Designing a nanobody against a bacterial DUF3375 family protein

The target was a bacterial DUF3375 family protein, possibly a single domain of it: MALDYTTLDILRQNHPAWRLLRAQHAPLVASFLHRVFIVPNVRILSQADLVEALEDELFALRQQQGADLFPGTAQNYLNDWADNEKGWLRKFYPEGTDEPHFDLTAATEKALSWLEGLTE

The starting nanobody, numbered sequentially rather than by an antibody scheme, was: EVQLQASGGGLVQAGGSLRLSCAASGSDWEINSMAWYRQSPGKERELVAKSIGIFIKYADSVKGRFTISNDAAKNTVDLQMNSLKPEDTAVYYCNALAYRTVGGELKAPDVWGQGTQVTVSS

Every structure and outcome here came from computation, and none was measured in the lab.

The first design, F55->L + D110->S, was predicted to strengthen binding. In the nanobody's CDR2 loop, F55 had rested against target V36, L45 and A53, whereas the smaller leucine lay against target P40. In CDR3, D110 had only grazed target E95. The serine formed a backbone-to-backbone hydrogen bond with E95 and touched target T97, while nanobody A108 and L97 gained contacts with target E95 and P94, respectively. Removing a negative charge near a glutamate may have let the loops draw together, though neither replacement was tested alone. This became the running best.

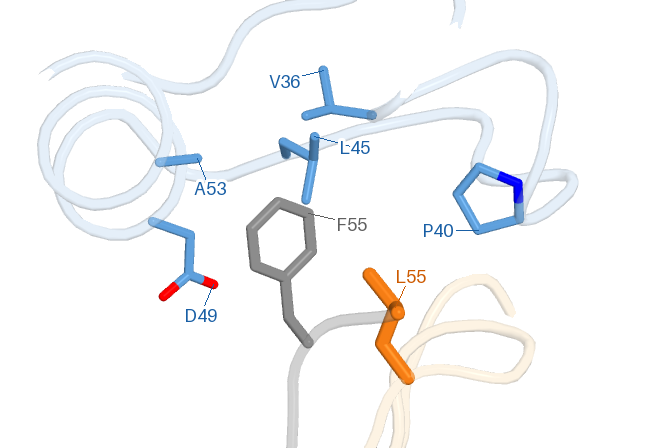
F55->L near target V36, P40, L45 and A53, with the old side chain gray, the new one orange and target residues blue. Only one of the repeated predictions is pictured each time, with dashes for its possible hydrogen bonds; the discussion ignores those that don't recur across predictions.

With I52->L + L106->Y, the modelled interface deteriorated sharply. CDR2 position 52 kept its contact with target L45 but lost V42. In CDR3, the tyrosine retained the leucine's contacts with target R90 and F92, added R43 and I44, and hydrogen-bonded to D103. Those gains did not explain the result, a reminder that a busier interface need not be a better one. Both replacements were dropped.

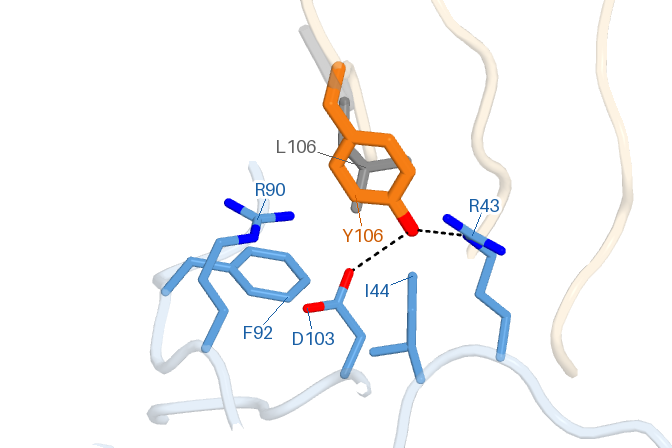
L106->Y among target R43, I44, R90, F92 and D103.

I54->E + Y99->G was predicted to be very harmful and was also discarded. The glutamate in CDR2 stayed against target P40 and added a backbone hydrogen bond to it. In CDR3, however, Y99 had lain against target R43 and I44, and glycine held neither. Nanobody L106 slid from target R90 and F92 to I44, and A108 lost its bond to target E95. Trading an aromatic ring for a flexible glycine plausibly unsettled the loop, although the glutamate may have shared the blame.

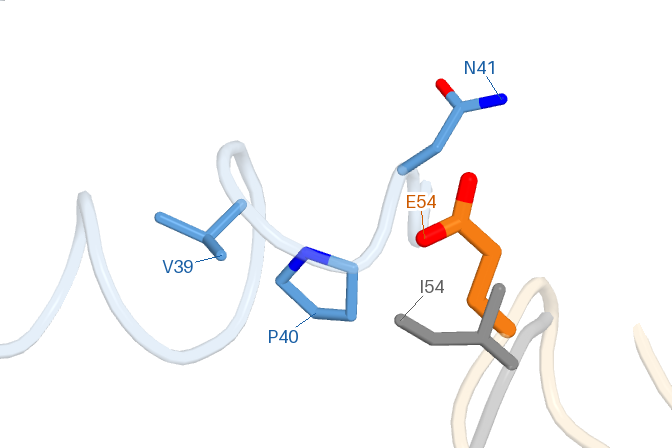
I54->E beside target V39, P40 and N41.

G53->H + T101->D made the nanobody more likely to bind, by the model. G53 in CDR2 had merely brushed target P40 and V42, and the histidine supplied a side chain to set against V42. T101 in CDR3 had made no lasting contact, whereas the aspartate formed a salt bridge with target R43, pairing opposite charges. Either could have accounted for the gain, and both went into the running best.

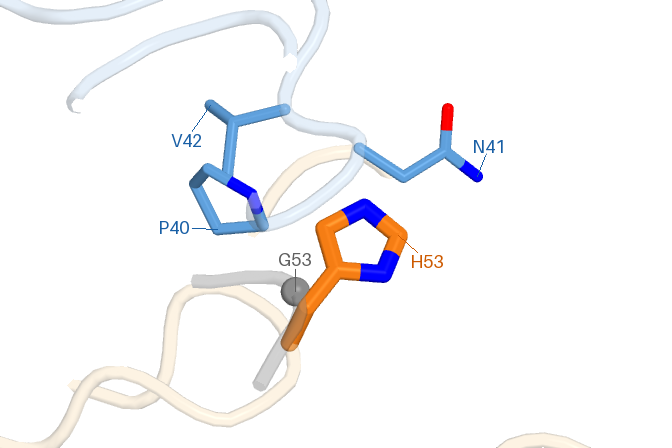
G53->H next to target P40, N41 and V42.

The predicted effect of P109->I was positive. The CDR3 proline had hardly reached target E95, but the isoleucine settled against it. Nearby, nanobody A108 gained contact with target P94, and L106 with target R43. Proline restricts the backbone, so removing it may have let this stretch follow the target more closely. The replacement was carried forward.

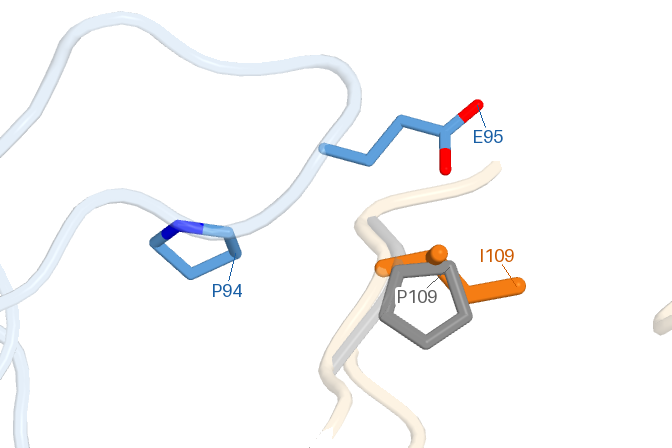
P109->I beside target P94 and E95.

I54->L left predicted binding about where it was. The isoleucine had touched target P40, and the leucine found no steady partner. That contact therefore seemed to contribute little, and the running best kept I54.

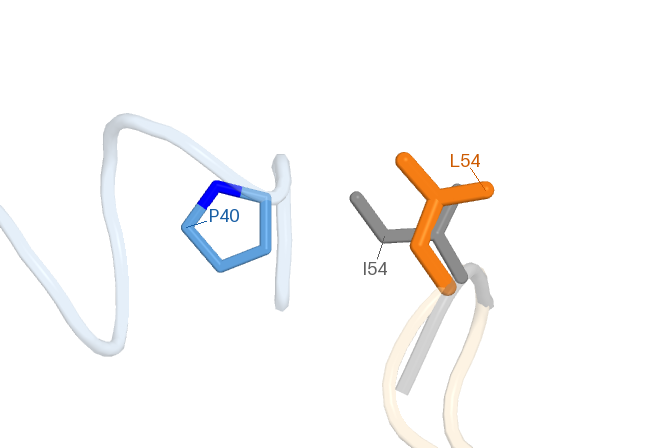
I54->L near target P40.

N32->H + A108->Y was predicted to weaken binding greatly. In CDR1, the histidine preserved both the asparagine's contact with target I44 and its hydrogen bond to that residue's backbone. The tyrosine kept the alanine's contacts with target P94 and E95 and also reached I44 and F92. Yet nanobody Y99 came away from target R43 and I44, and D101 lost its salt bridge. The larger side chains may have crowded their neighbors off this patch. Neither was kept.

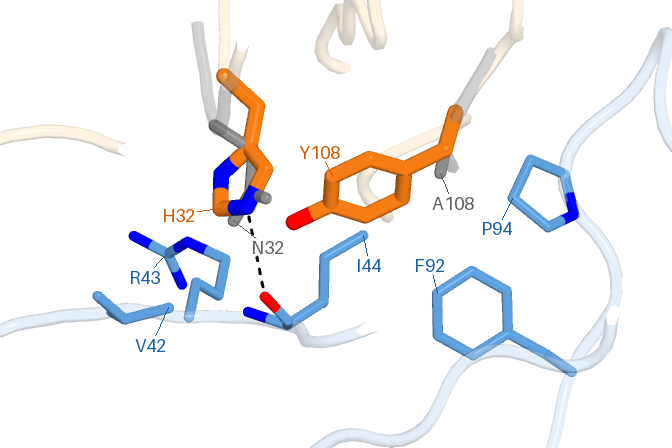
A108->Y and N32->H around target V42, R43, I44, F92 and P94.

L55->R + S110->L was predicted to be harmless, but brought no gain and was set aside. The arginine gave up the contact with target P40 and only skimmed A53. At position 110, leucine maintained the serine's backbone bond to target E95 and its contact with T97. A bond between backbones needs no particular side chain, which probably explained why such different residues could serve there.

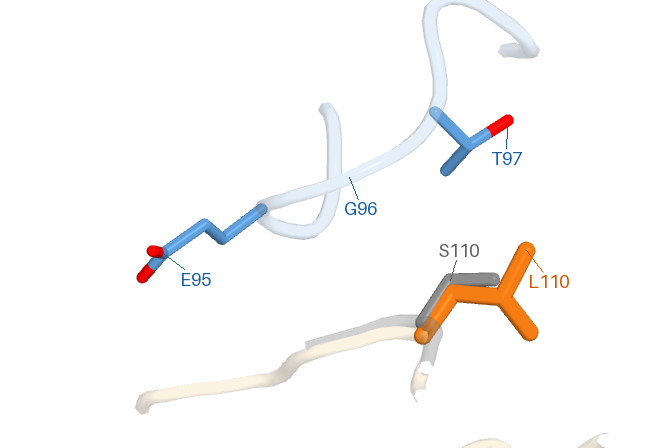
S110->L alongside target E95, G96 and T97.

The nanobody was less likely to bind, by the model, with N32->M + D101->Y. Methionine spread across target V42, R43 and I44, but could not reproduce the asparagine's hydrogen bond to the I44 backbone. Tyrosine turned the salt bridge with target R43 into a hydrogen bond. Nanobody H53 shifted from target V42 to the N41 backbone, and L106 lost target R43. Giving up well-matched polar interactions was a likely cost, though it could not be divided between the replacements. The running best stood.

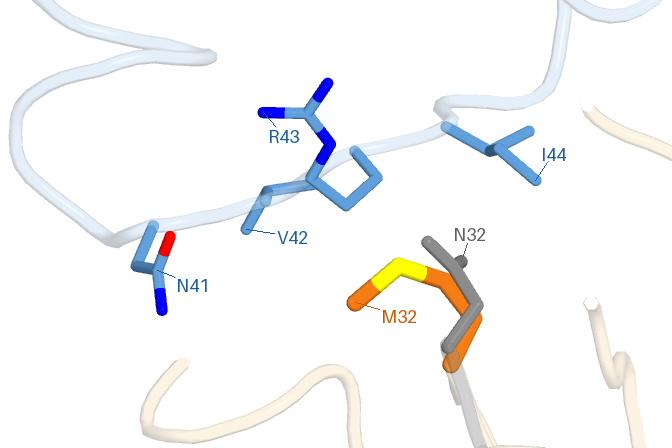
N32->M against target N41, V42, R43 and I44.

For D101->E + I109->T, the predicted effect was neutral. Glutamate preserved the salt bridge with target R43, suggesting that charge mattered more than side-chain length. Threonine exchanged the isoleucine's contact with target E95 for a hydrogen bond to its backbone, so position 109 did not appear to require a hydrophobic residue. The pair was not adopted.

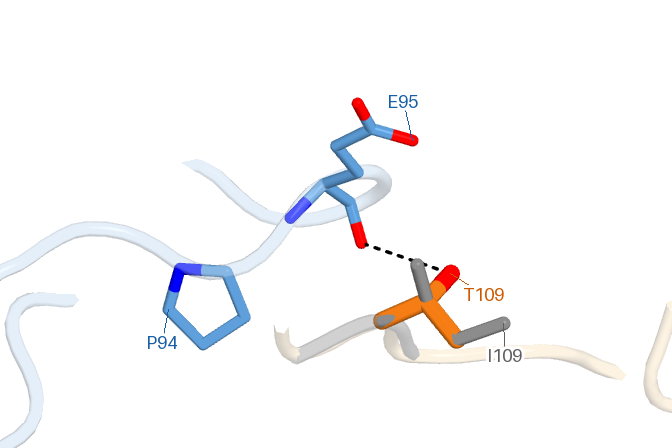
I109->T near target P94 and E95.

H53->G + I109->P, which restored two starting residues, was predicted to be harmful and was dropped. Glycine gave up the histidine's firm contact with target V42, although nanobody N32 gained a bond to the target R43 backbone and I52 reached target L45. Proline lost hold of target E95, while its neighbors A108 and S110 came away from target P94 and T97, respectively. Since removing this proline alone had helped earlier, its return was the likelier cause.

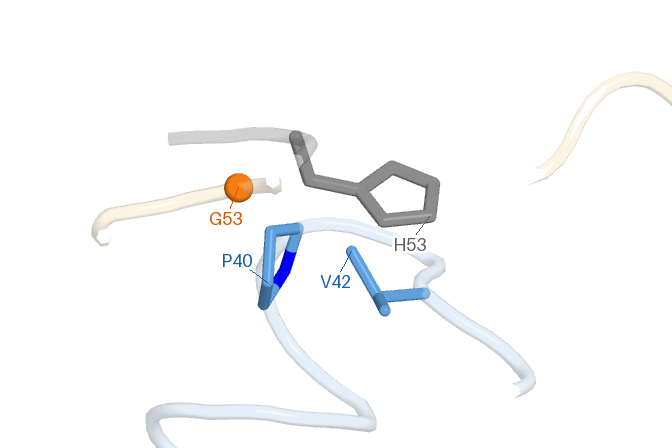
H53->G near target P40 and V42, with the old binder laid onto the new pose.

The modelled interface deteriorated with I54->F + L106->K. Phenylalanine touched target P40 much as isoleucine had. L106, however, had been nestled against target R43, I44 and F92, and the lysine left them to make only glancing contact with R90 and D103. The salt bridge from nanobody D101 disappeared too. A positive charge probably suited this patch of hydrophobic residues and arginines poorly, though the lysine was not tested by itself. Neither replacement was retained.

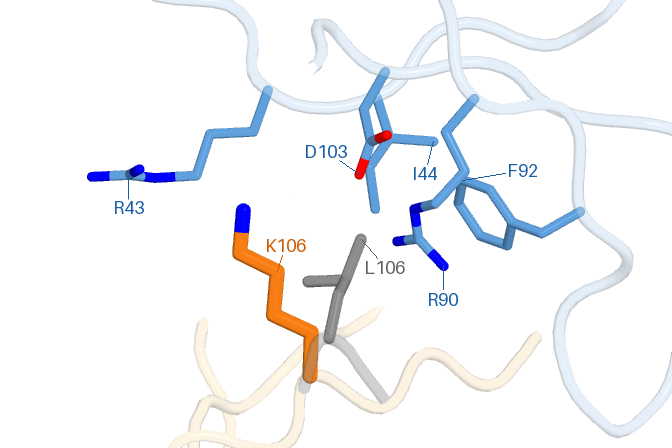
L106->K among target R43, I44, R90, F92 and D103.

I109->M made no real difference to predicted binding. Methionine lay against target E95 just as isoleucine had. Together with the threonine result, this suggested a tolerant position where avoiding proline mattered most. The running best kept I109.

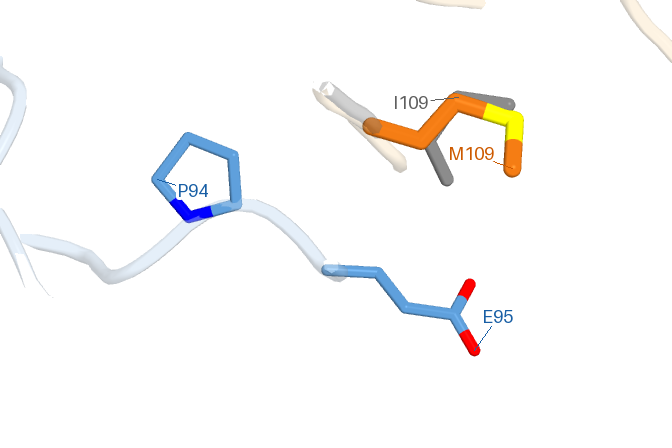
I109->M beside target P94 and E95.

L97->S had a strongly negative predicted effect. This CDR3 leucine had spanned target I44 and P94, and the short, polar serine kept steady contact with neither. Because nothing else was replaced, this was the clearest evidence for a hydrophobic anchor, which presumably worked by shielding those nonpolar side chains from water. L97 stayed.

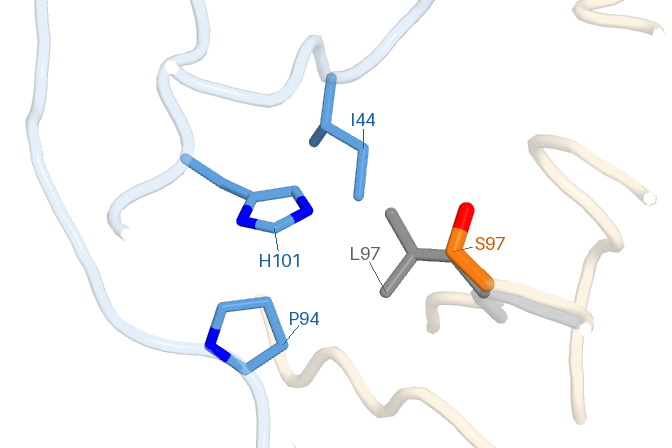
L97->S near target I44, P94 and H101.

H53->G + D101->E was predicted to leave binding essentially unchanged and was not taken up. Glycine again loosened the contact with target V42, and nanobody L55 lost target P40, but N32 and I52 picked up the target's R43 backbone and L45, respectively. The glutamate held the salt bridge to target R43. The histidine thus looked dispensable, hinting that the acid at position 101 had supplied most of their earlier joint gain.

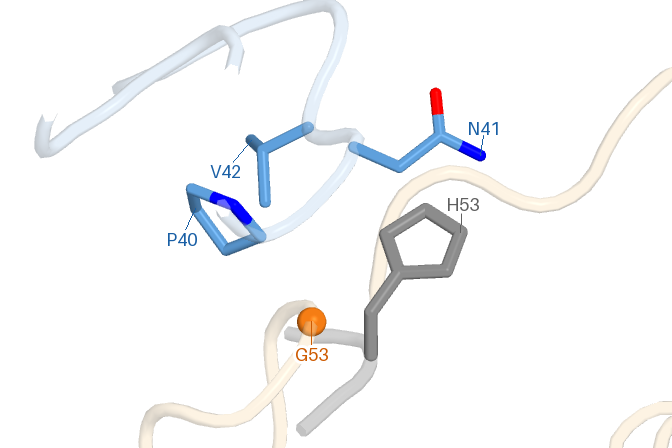
H53->G next to target P40, N41 and V42.

N32->M + A108->H was predicted to weaken binding severely and was discarded. N32 had bonded to the target I44 backbone, and A108 had sat against target P94 while bonding to the E95 backbone. With both replaced, the model could not place the nanobody reliably, so there were no new contacts to interpret. The result did fit the earlier setbacks involving methionine at 32 and a bulky ring at 108.

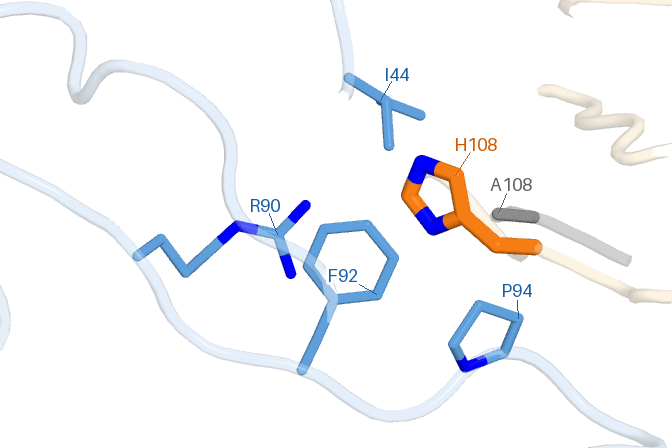
A108->H with target I44, R90, F92 and P94.

The best design overall carried G53->H + F55->L + T101->D + P109->I + D110->S. It had a confidently modelled interface and was far more likely to bind than the starting nanobody, by the model. Its sequence was: EVQLQASGGGLVQAGGSLRLSCAASGSDWEINSMAWYRQSPGKERELVAKSIHILIKYADSVKGRFTISNDAAKNTVDLQMNSLKPEDTAVYYCNALAYRDVGGELKAISVWGQGTQVTVSS

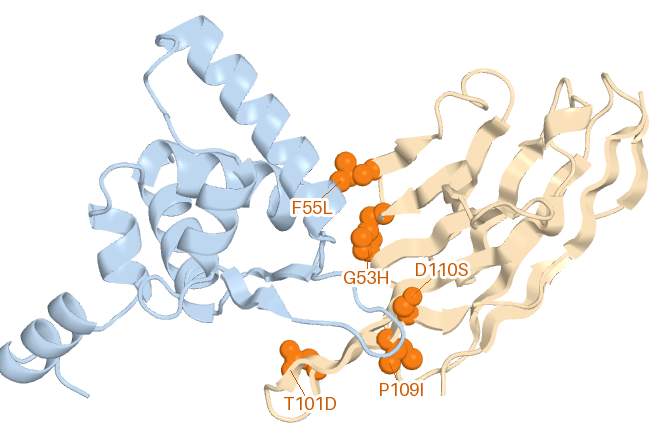
The final complex, with the target pale blue, the nanobody pale orange and side chains that differ from the start shown as orange spheres.

The predictions favored a binder that covered the target's R43 and I44 and the nearby F92 and P94. A hydrophobic side chain at nanobody position 97, leucine here, had the most direct support. Paired replacements also argued for keeping aromatic Y99, leucine at 106, a small residue at 108 and asparagine at 32 for its bond to the target I44 backbone. An acid at nanobody position 101, either aspartate or glutamate, suited target R43.

Along target E95, the predictions favored backbone hydrogen bonds from nanobody positions 108 and 110, with isoleucine, methionine or threonine between them and serine or leucine at 110. In CDR2, K50 formed a salt bridge with target D49, and K57 with target D49 and E52, though neither lysine was ever varied. Nanobody positions 53 to 55 appeared more forgiving. The choices to avoid were serine at 97, proline at 109 and, less certainly, glycine at 99, methionine at 32, lysine at 106 and bulky rings at 106 or 108, even when they added contacts.